# Mutating a minibinder against a DUF4142 domain-containing protein

The starting design is a helical minibinder of 90 residues that lays its first helix against a helical surface of the target, a DUF4142 domain-containing protein from Cytophagia. All structures and effects on binding described here are computed predictions, not measurements.

Target sequence: MRTSLLFCFFIFLLTLNAHAQTEVVVSDEELLKYATAMDSVNELTVQLTDSITLLVKNTTVMSAARYNELSRIANDEAKLTEAKATPEEISFIKYMADYKSKRTNNINQTFQNLAKTYVGAATFNKVKKALTTNTELKAKYDTLMEELKKDNVKTVE

Starting binder sequence: MTEEEREERVFNVFFDAAGIILEIVLFDPNPTEEQIKEIMDKIEKKYTTAEDLKAAKEYVDMAAGEGSPRREEVSKRLEKVIKEKEKEEQ

A model of the two together, with the target as the first chain:
């Protein structure tokens, strides 16, 4: 009878250890690095979008509506002819396409470098995956992103 | 394939897909059906497994953000294709 009490206590201790072995942990430092990288990329994307808007707004070649029409067919010479695009209009559309492509490639190279070298590839993948399933971590991340966004005071020149 | 090799492959697909998505969709606030189909065709031609398509979709979801309903259409179409690929791979 008295020896049965020690056996029950041992079984109870085994169950406690099993629960502790399944957690995936993202540290505050890991999350901050990830969020900082994402905030930097978001800022660059907003800056590019704003610069495109300003270039279209400031051009004397075409209206914004005309830009939206022609930019969608920039690679289709037959459709550009059907739309009666002028050589000046075509030149602007192709300039804008090249500008977007070059700036997008630069943003992607920056993002990949931040993810690989600043955050670390393993950390980046771990945090990204954890954010899809861990609602507490996601809420913490969203708070960090809002705070980082407030610190992004920029003047477009 | 080791888990480390799988993680590196997922990482590489994610950033490779970014080049496709950023150039064509993210900066057009109202993409046409034709533009969306072009994106989907490029993605599906390049990424033929459910796992690779999931990595590509992760970039779309992050880059599209919460204020881009039209860019969300690419995410919805990728989800459908991923489910089809998962059934084929069983």

On binder helix 1, F11, F14 and F15 gather around a largely hydrophobic patch that includes target F111, A115 and F124. Farther along, binder L22 meets target T104, and binder F27 rests against target T45, L48 and T104. From binder helix 3, M62 contacts target M38 and K128, while E58 forms a salt bridge with that lysine. Binder D28 and E34 pair with target R72 and K79, respectively.

Each variant is made from the working design, the best so far, and compared with it.

## F15V

Binder F15, in helix 1, lies against target F111, Q112, A115 and F124 and has a backbone hydrogen bond with target N108. In the F15V variant, predicted recognition of the target is poorer than in the working design.

No reliable bound pose emerges, so the new contacts are unknown. Valine is probably too short to fill the ring's space, and its branched β-carbon suits helices poorly. F15 stays.

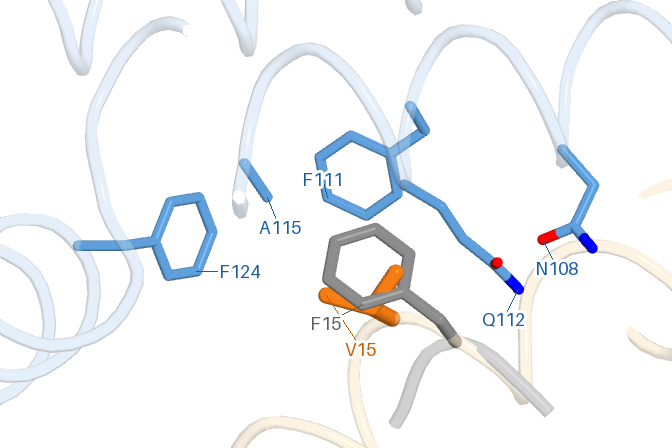
F15V is shown with the old side chain in gray, the new one in orange, and target N108, F111, Q112, A115 and F124 in blue. These views use one predicted model apiece and draw its polar contacts as dashes; some don't hold up in repeat predictions, and the text doesn't count them.

## A18M/E58S/Y59L

Binder A18, in helix 1, grazes target N108. In helix 3, E58 pairs with target K128 and Y59 brushes target F111. The binder with A18M/E58S/Y59L is expected to bind less avidly than the working design.

Its placement on the target is uncertain. Losing the salt bridge or crowding the interface with methionine could be responsible, but the mutations cannot be judged separately. None is kept.

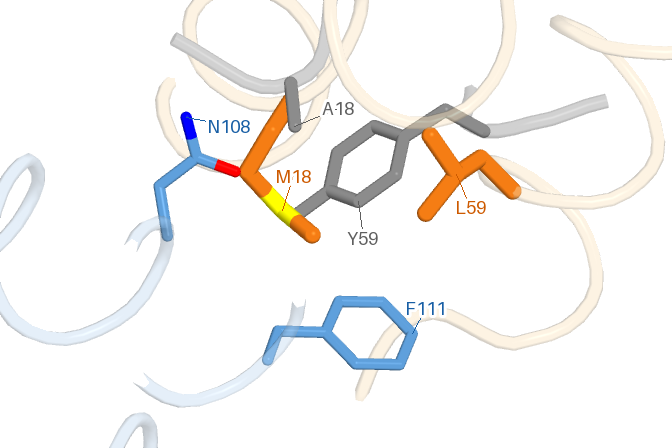
A18M and Y59L are shown near target N108 and F111.

## M62T

Binder M62 reaches from helix 3 to target M38 and K128. For the M62T variant, binding is predicted to deteriorate.

Threonine only skims target Y34 and M38, although binder E58 now also leans against target K128. A long, flexible side chain seems to span a gap that the short, polar threonine cannot. M62 stays.

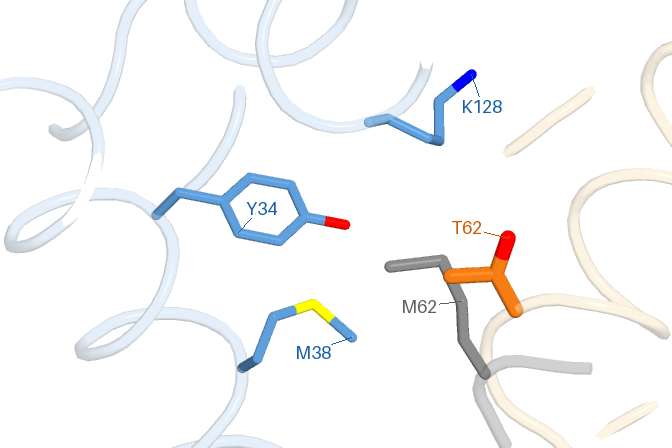
M62T is shown with target Y34, M38 and K128.

## Q35Y

Binder Q35, in helix 2, makes only glancing contact with target R72. With Q35Y, the prediction is that the design binds about the same.

The tyrosine finds no lasting partner on the target, suggesting that this position is too peripheral for a ring to help. The working design keeps Q35.

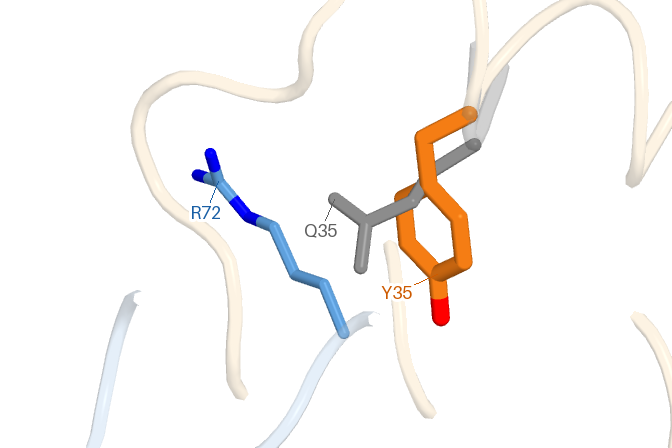
Q35Y is shown beside target R72.

## F15Y

This mutation adds a hydroxyl to the binder ring that sits among target F111, Q112, A115 and F124. Upon F15Y, the complex is predicted to form far less readily.

The variant has no dependable pose. A plausible reason is that the hydroxyl needs both room and a hydrogen-bond partner in a snug, mostly nonpolar site. Taken with F15V, this suggests a close fit for phenylalanine, which is retained.

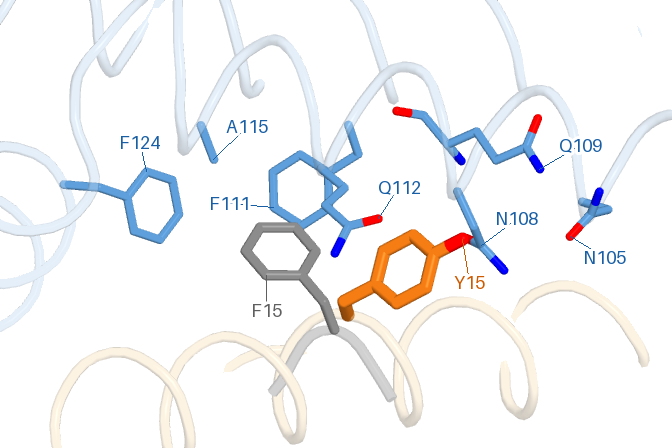
F15Y is shown among target residues including N108, F111, Q112, A115 and F124.

## L22M/L26Y/V74L

Binder L22, in helix 1, touches target T104, while L26 in the same helix and V74 in helix 4 have no consistent target contact. The L22M/L26Y/V74L variant is predicted to bind more avidly than the working design.

M22 keeps target T104 and also reaches I107 and N108. Binder E23 gains contact with target K100, and binder F27 with target T49. Neither Y26 nor L74 steadily engages the target. Methionine's reach is an appealing explanation, but the other mutations could act indirectly, so none earns the credit alone. All three enter the working design.

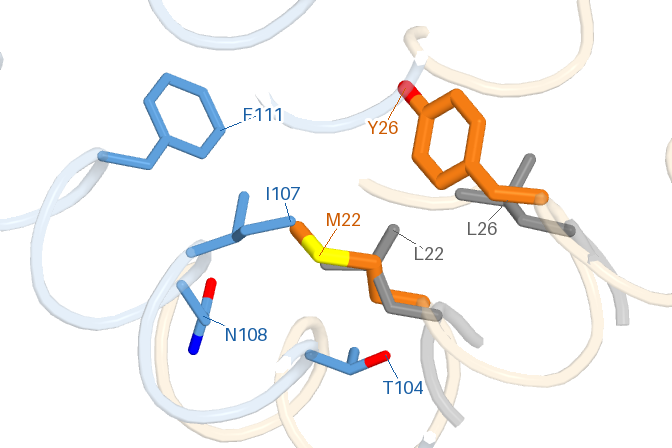
L22M and L26Y are shown with target T104, I107, N108 and F111.

## F14N

Binder F14, in helix 1, nestles against target F111, F124 and K128. In the F14N variant, computed recognition of the target is far poorer than in the working design.

No convincing bound arrangement is found. Small, polar asparagine probably cannot replace a ring's broad contact with aromatic neighbors and lysine's hydrocarbon stem, and it may also weaken the helix. F14 stays.

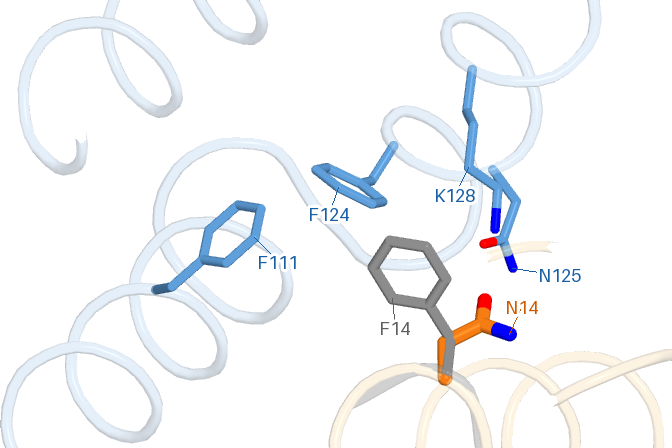
F14N is shown with target F111, F124, N125 and K128.

## D28R/T32V/E58H

In the loop after binder helix 1, D28 forms a salt bridge with target R72, which T32 touches lightly. Binder E58 pairs with target K128. The binder with D28R/T32V/E58H is expected to bind far less avidly than the working design.

Its pose is too uncertain to read contacts from. Removing acids that face positive target residues, and making one of those positions positive, plausibly spoils the charge match. Each mutation's share is unknown, and all are dropped.

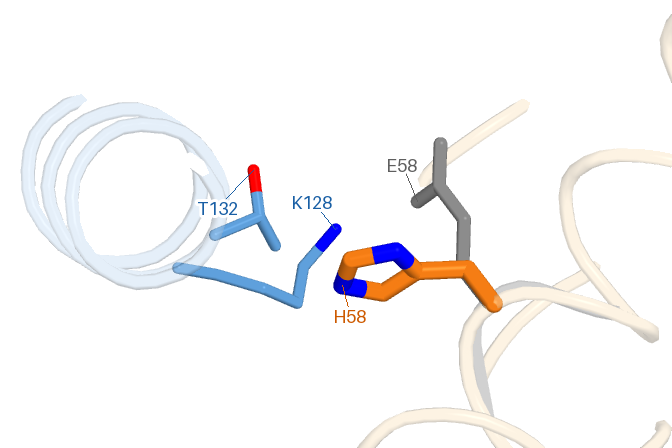
E58H is shown near target K128 and T132, with the variant laid onto the earlier design's pose.

## E7R

Binder E7, early in helix 1, lies just within reach of target N125. For the E7R variant, predicted binding deteriorates sharply.

Arginine makes no stable target contact, and distant interactions disappear: binder M22 with target N108, binder E23 with target K100, and a backbone hydrogen bond between binder N30 and target R72. The faint original contact does not explain so large an effect. Charge reversal near a lysine-bearing target surface may shift the whole binder. E7 stays.

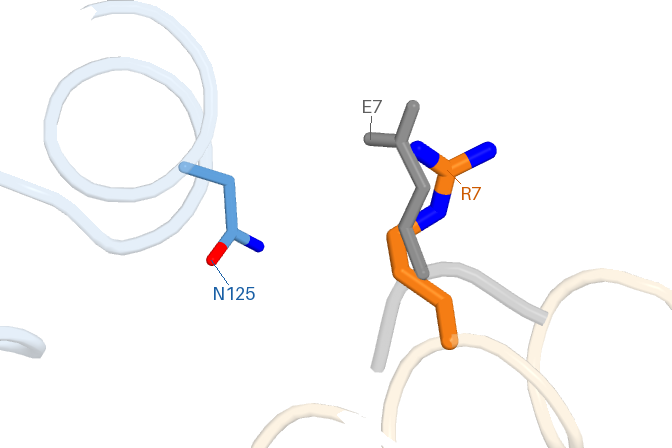
E7R is shown beside target N125.

## R71L

Binder R71 lies in helix 4 and has no regular contact with the target. With R71L, the prediction is that the design binds better.

Leucine does not engage the target either, yet the contacts of binder helix 1 change. F11 gains target Q112, E23 trades target K100 for a hydrogen bond to S101, and Y26 settles against target K100. Meanwhile binder M22 loses target I107, and binder F27 loses target T49. Leucine may alter the binder's internal packing, though the contacts do not establish a cause. R71L is carried forward.

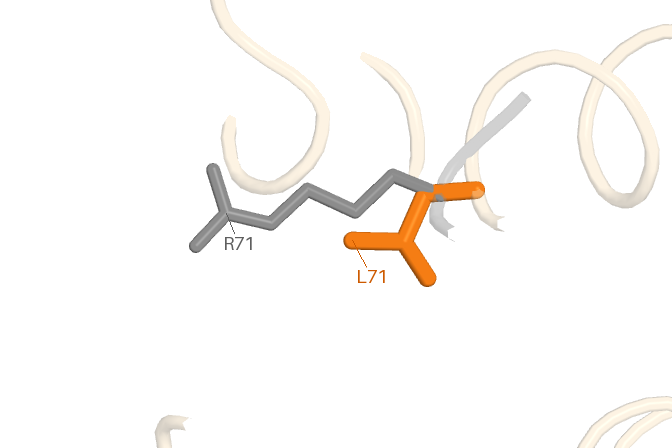
R71L is shown with no target residue close enough to be drawn.

## Y26L

Binder Y26 now rests on target K100 and S101, and this mutation restores the starting leucine. Upon Y26L, the complex is predicted to form more readily.

L26 contacts target T45 and T104. Binder M22 gains target F111, while binder F27 gains target K100 and gives up T45 and I107. The smaller side chain may let this end of helix 1 seat better. Leucine had no steady partner here at the start, so its role appears to depend on the surrounding design. Y26L is kept, showing why mutations accepted as a group deserve individual tests.

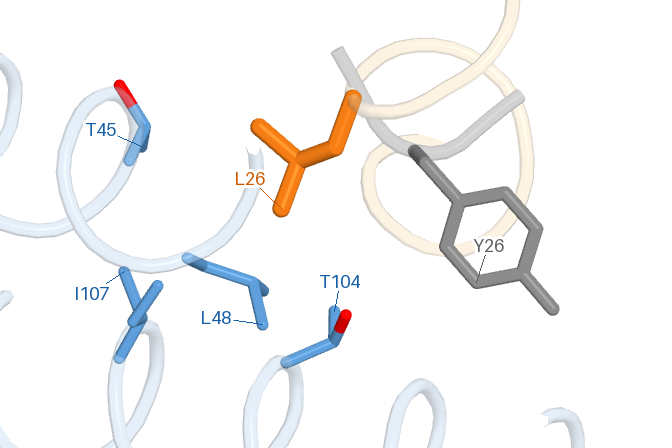
Y26L is shown with target T45, L48, T104 and I107, with the old binder laid onto the new pose.

## F15Y in the updated working design

Binder F15 still contacts target F111, Q112, A115 and F124, with its backbone hydrogen bond to target N108. The F15Y variant is predicted to bind far less avidly than the working design.

This time there is a pose to inspect. Tyrosine loses target F124 but keeps its other partners. Binder M22 loses target N108 and F111, and binder M62 loses target K128, while binder E8 gains a salt bridge with target K116. This fits the idea that the hydroxyl is poorly accommodated and unsettles nearby packing. F15 again stays.

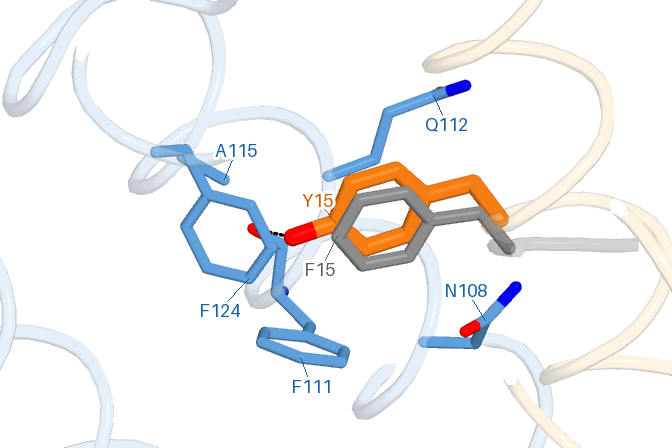
F15Y is shown with target N108, F111, Q112, A115 and F124.

## E58D

Binder E58, in helix 3, pairs with target K128, and aspartate shortens it by one methylene. In the E58D variant, predicted recognition is about equal to that of the working design.

D58 preserves the salt bridge, while binder M22 exchanges target F111 for I107. Either acid seems long enough to reach the flexible lysine. The working design retains E58.

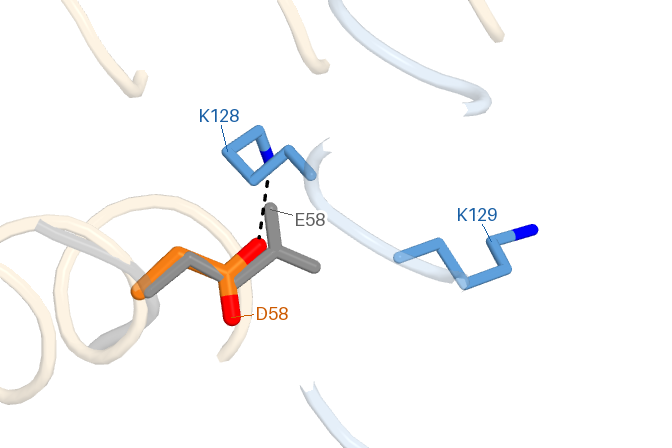
E58D is shown with target K128 and K129.

## D28E

Binder loop residue D28 paired with target R72 earlier but has no persistent target contact in the working design. The binder with D28E is expected to bind about as avidly as the working design.

The longer glutamate restores a salt bridge to target R72. Such a pair may yield little at an interface's edge, where water competes for both charges. D28 stays.

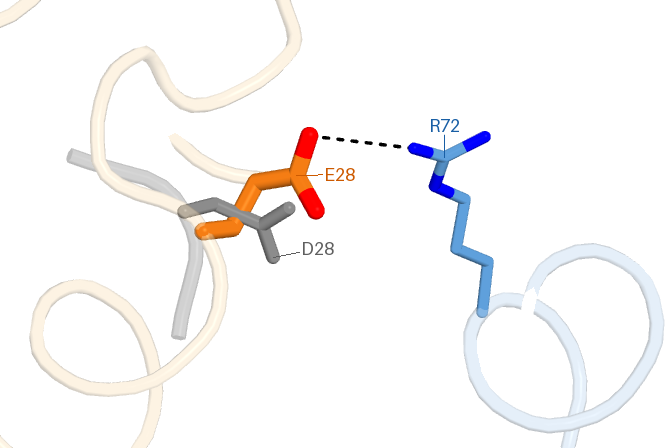
D28E is shown beside target R72.

## F11K

Binder F11, in helix 1, is surrounded by target Q112, A115, K116, A121 and F124. For the F11K variant, binding is predicted to deteriorate greatly.

The binder cannot be placed with confidence. Lysine probably sacrifices the ring's nonpolar packing while bringing a positive charge near target K116. F11 stays.

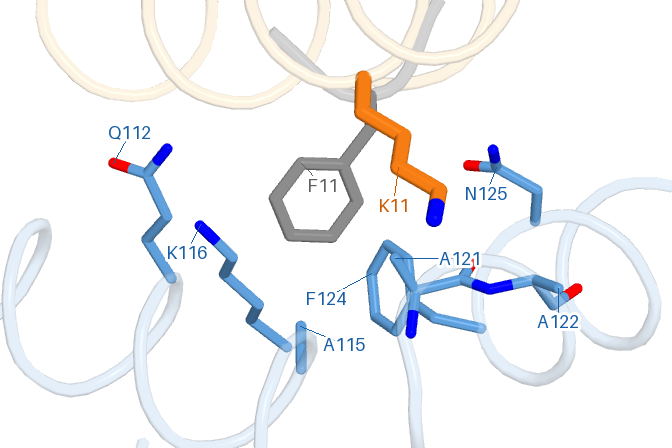
F11K is shown near target residues including Q112, A115, K116, A121 and F124, with the variant laid onto the earlier design's pose.

## The resulting design

The best design overall carries L22M/R71L/V74L, with position 26 back at leucine. It is predicted to bind far better than the start, and its interface is modelled with confidence.

Final binder sequence: MTEEEREERVFNVFFDAAGIIMEIVLFDPNPTEEQIKEIMDKIEKKYTTAEDLKAAKEYVDMAAGEGSPRLEELSKRLEKVIKEKEKEEQ

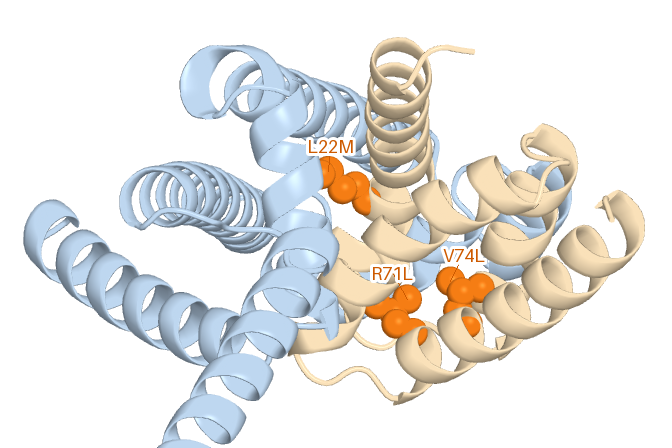
The whole final complex is shown with the target in pale blue, the binder in pale orange, and side chains that differ from the start as orange spheres.

## What this target wants from a binder

The predictions favor phenylalanines at binder positions 11, 14 and 15, covering the patch around target F111, A115 and F124. Farther along helix 1, they favor nonpolar side chains: M22 against target T104, N108 and F111, L26 against target T45 and T104, and F27 against target L48 and K100. Of these, only position 26 is tested alone, and there leucine is preferred to tyrosine.

On binder helix 3, they favor methionine at 62 and accept either acid at 58 opposite target K128. Away from the interface, leucine is preferred to arginine at binder position 71, while the separate value of V74L is unknown.

The predictions argue against shrinking the central phenylalanines or making them polar, even by one hydroxyl. They also disfavor threonine at binder position 62, arginine at 7 and, less certainly, removing the acid at 58. An added ring at 35 or a restored salt bridge at 28 brings no clear predicted gain.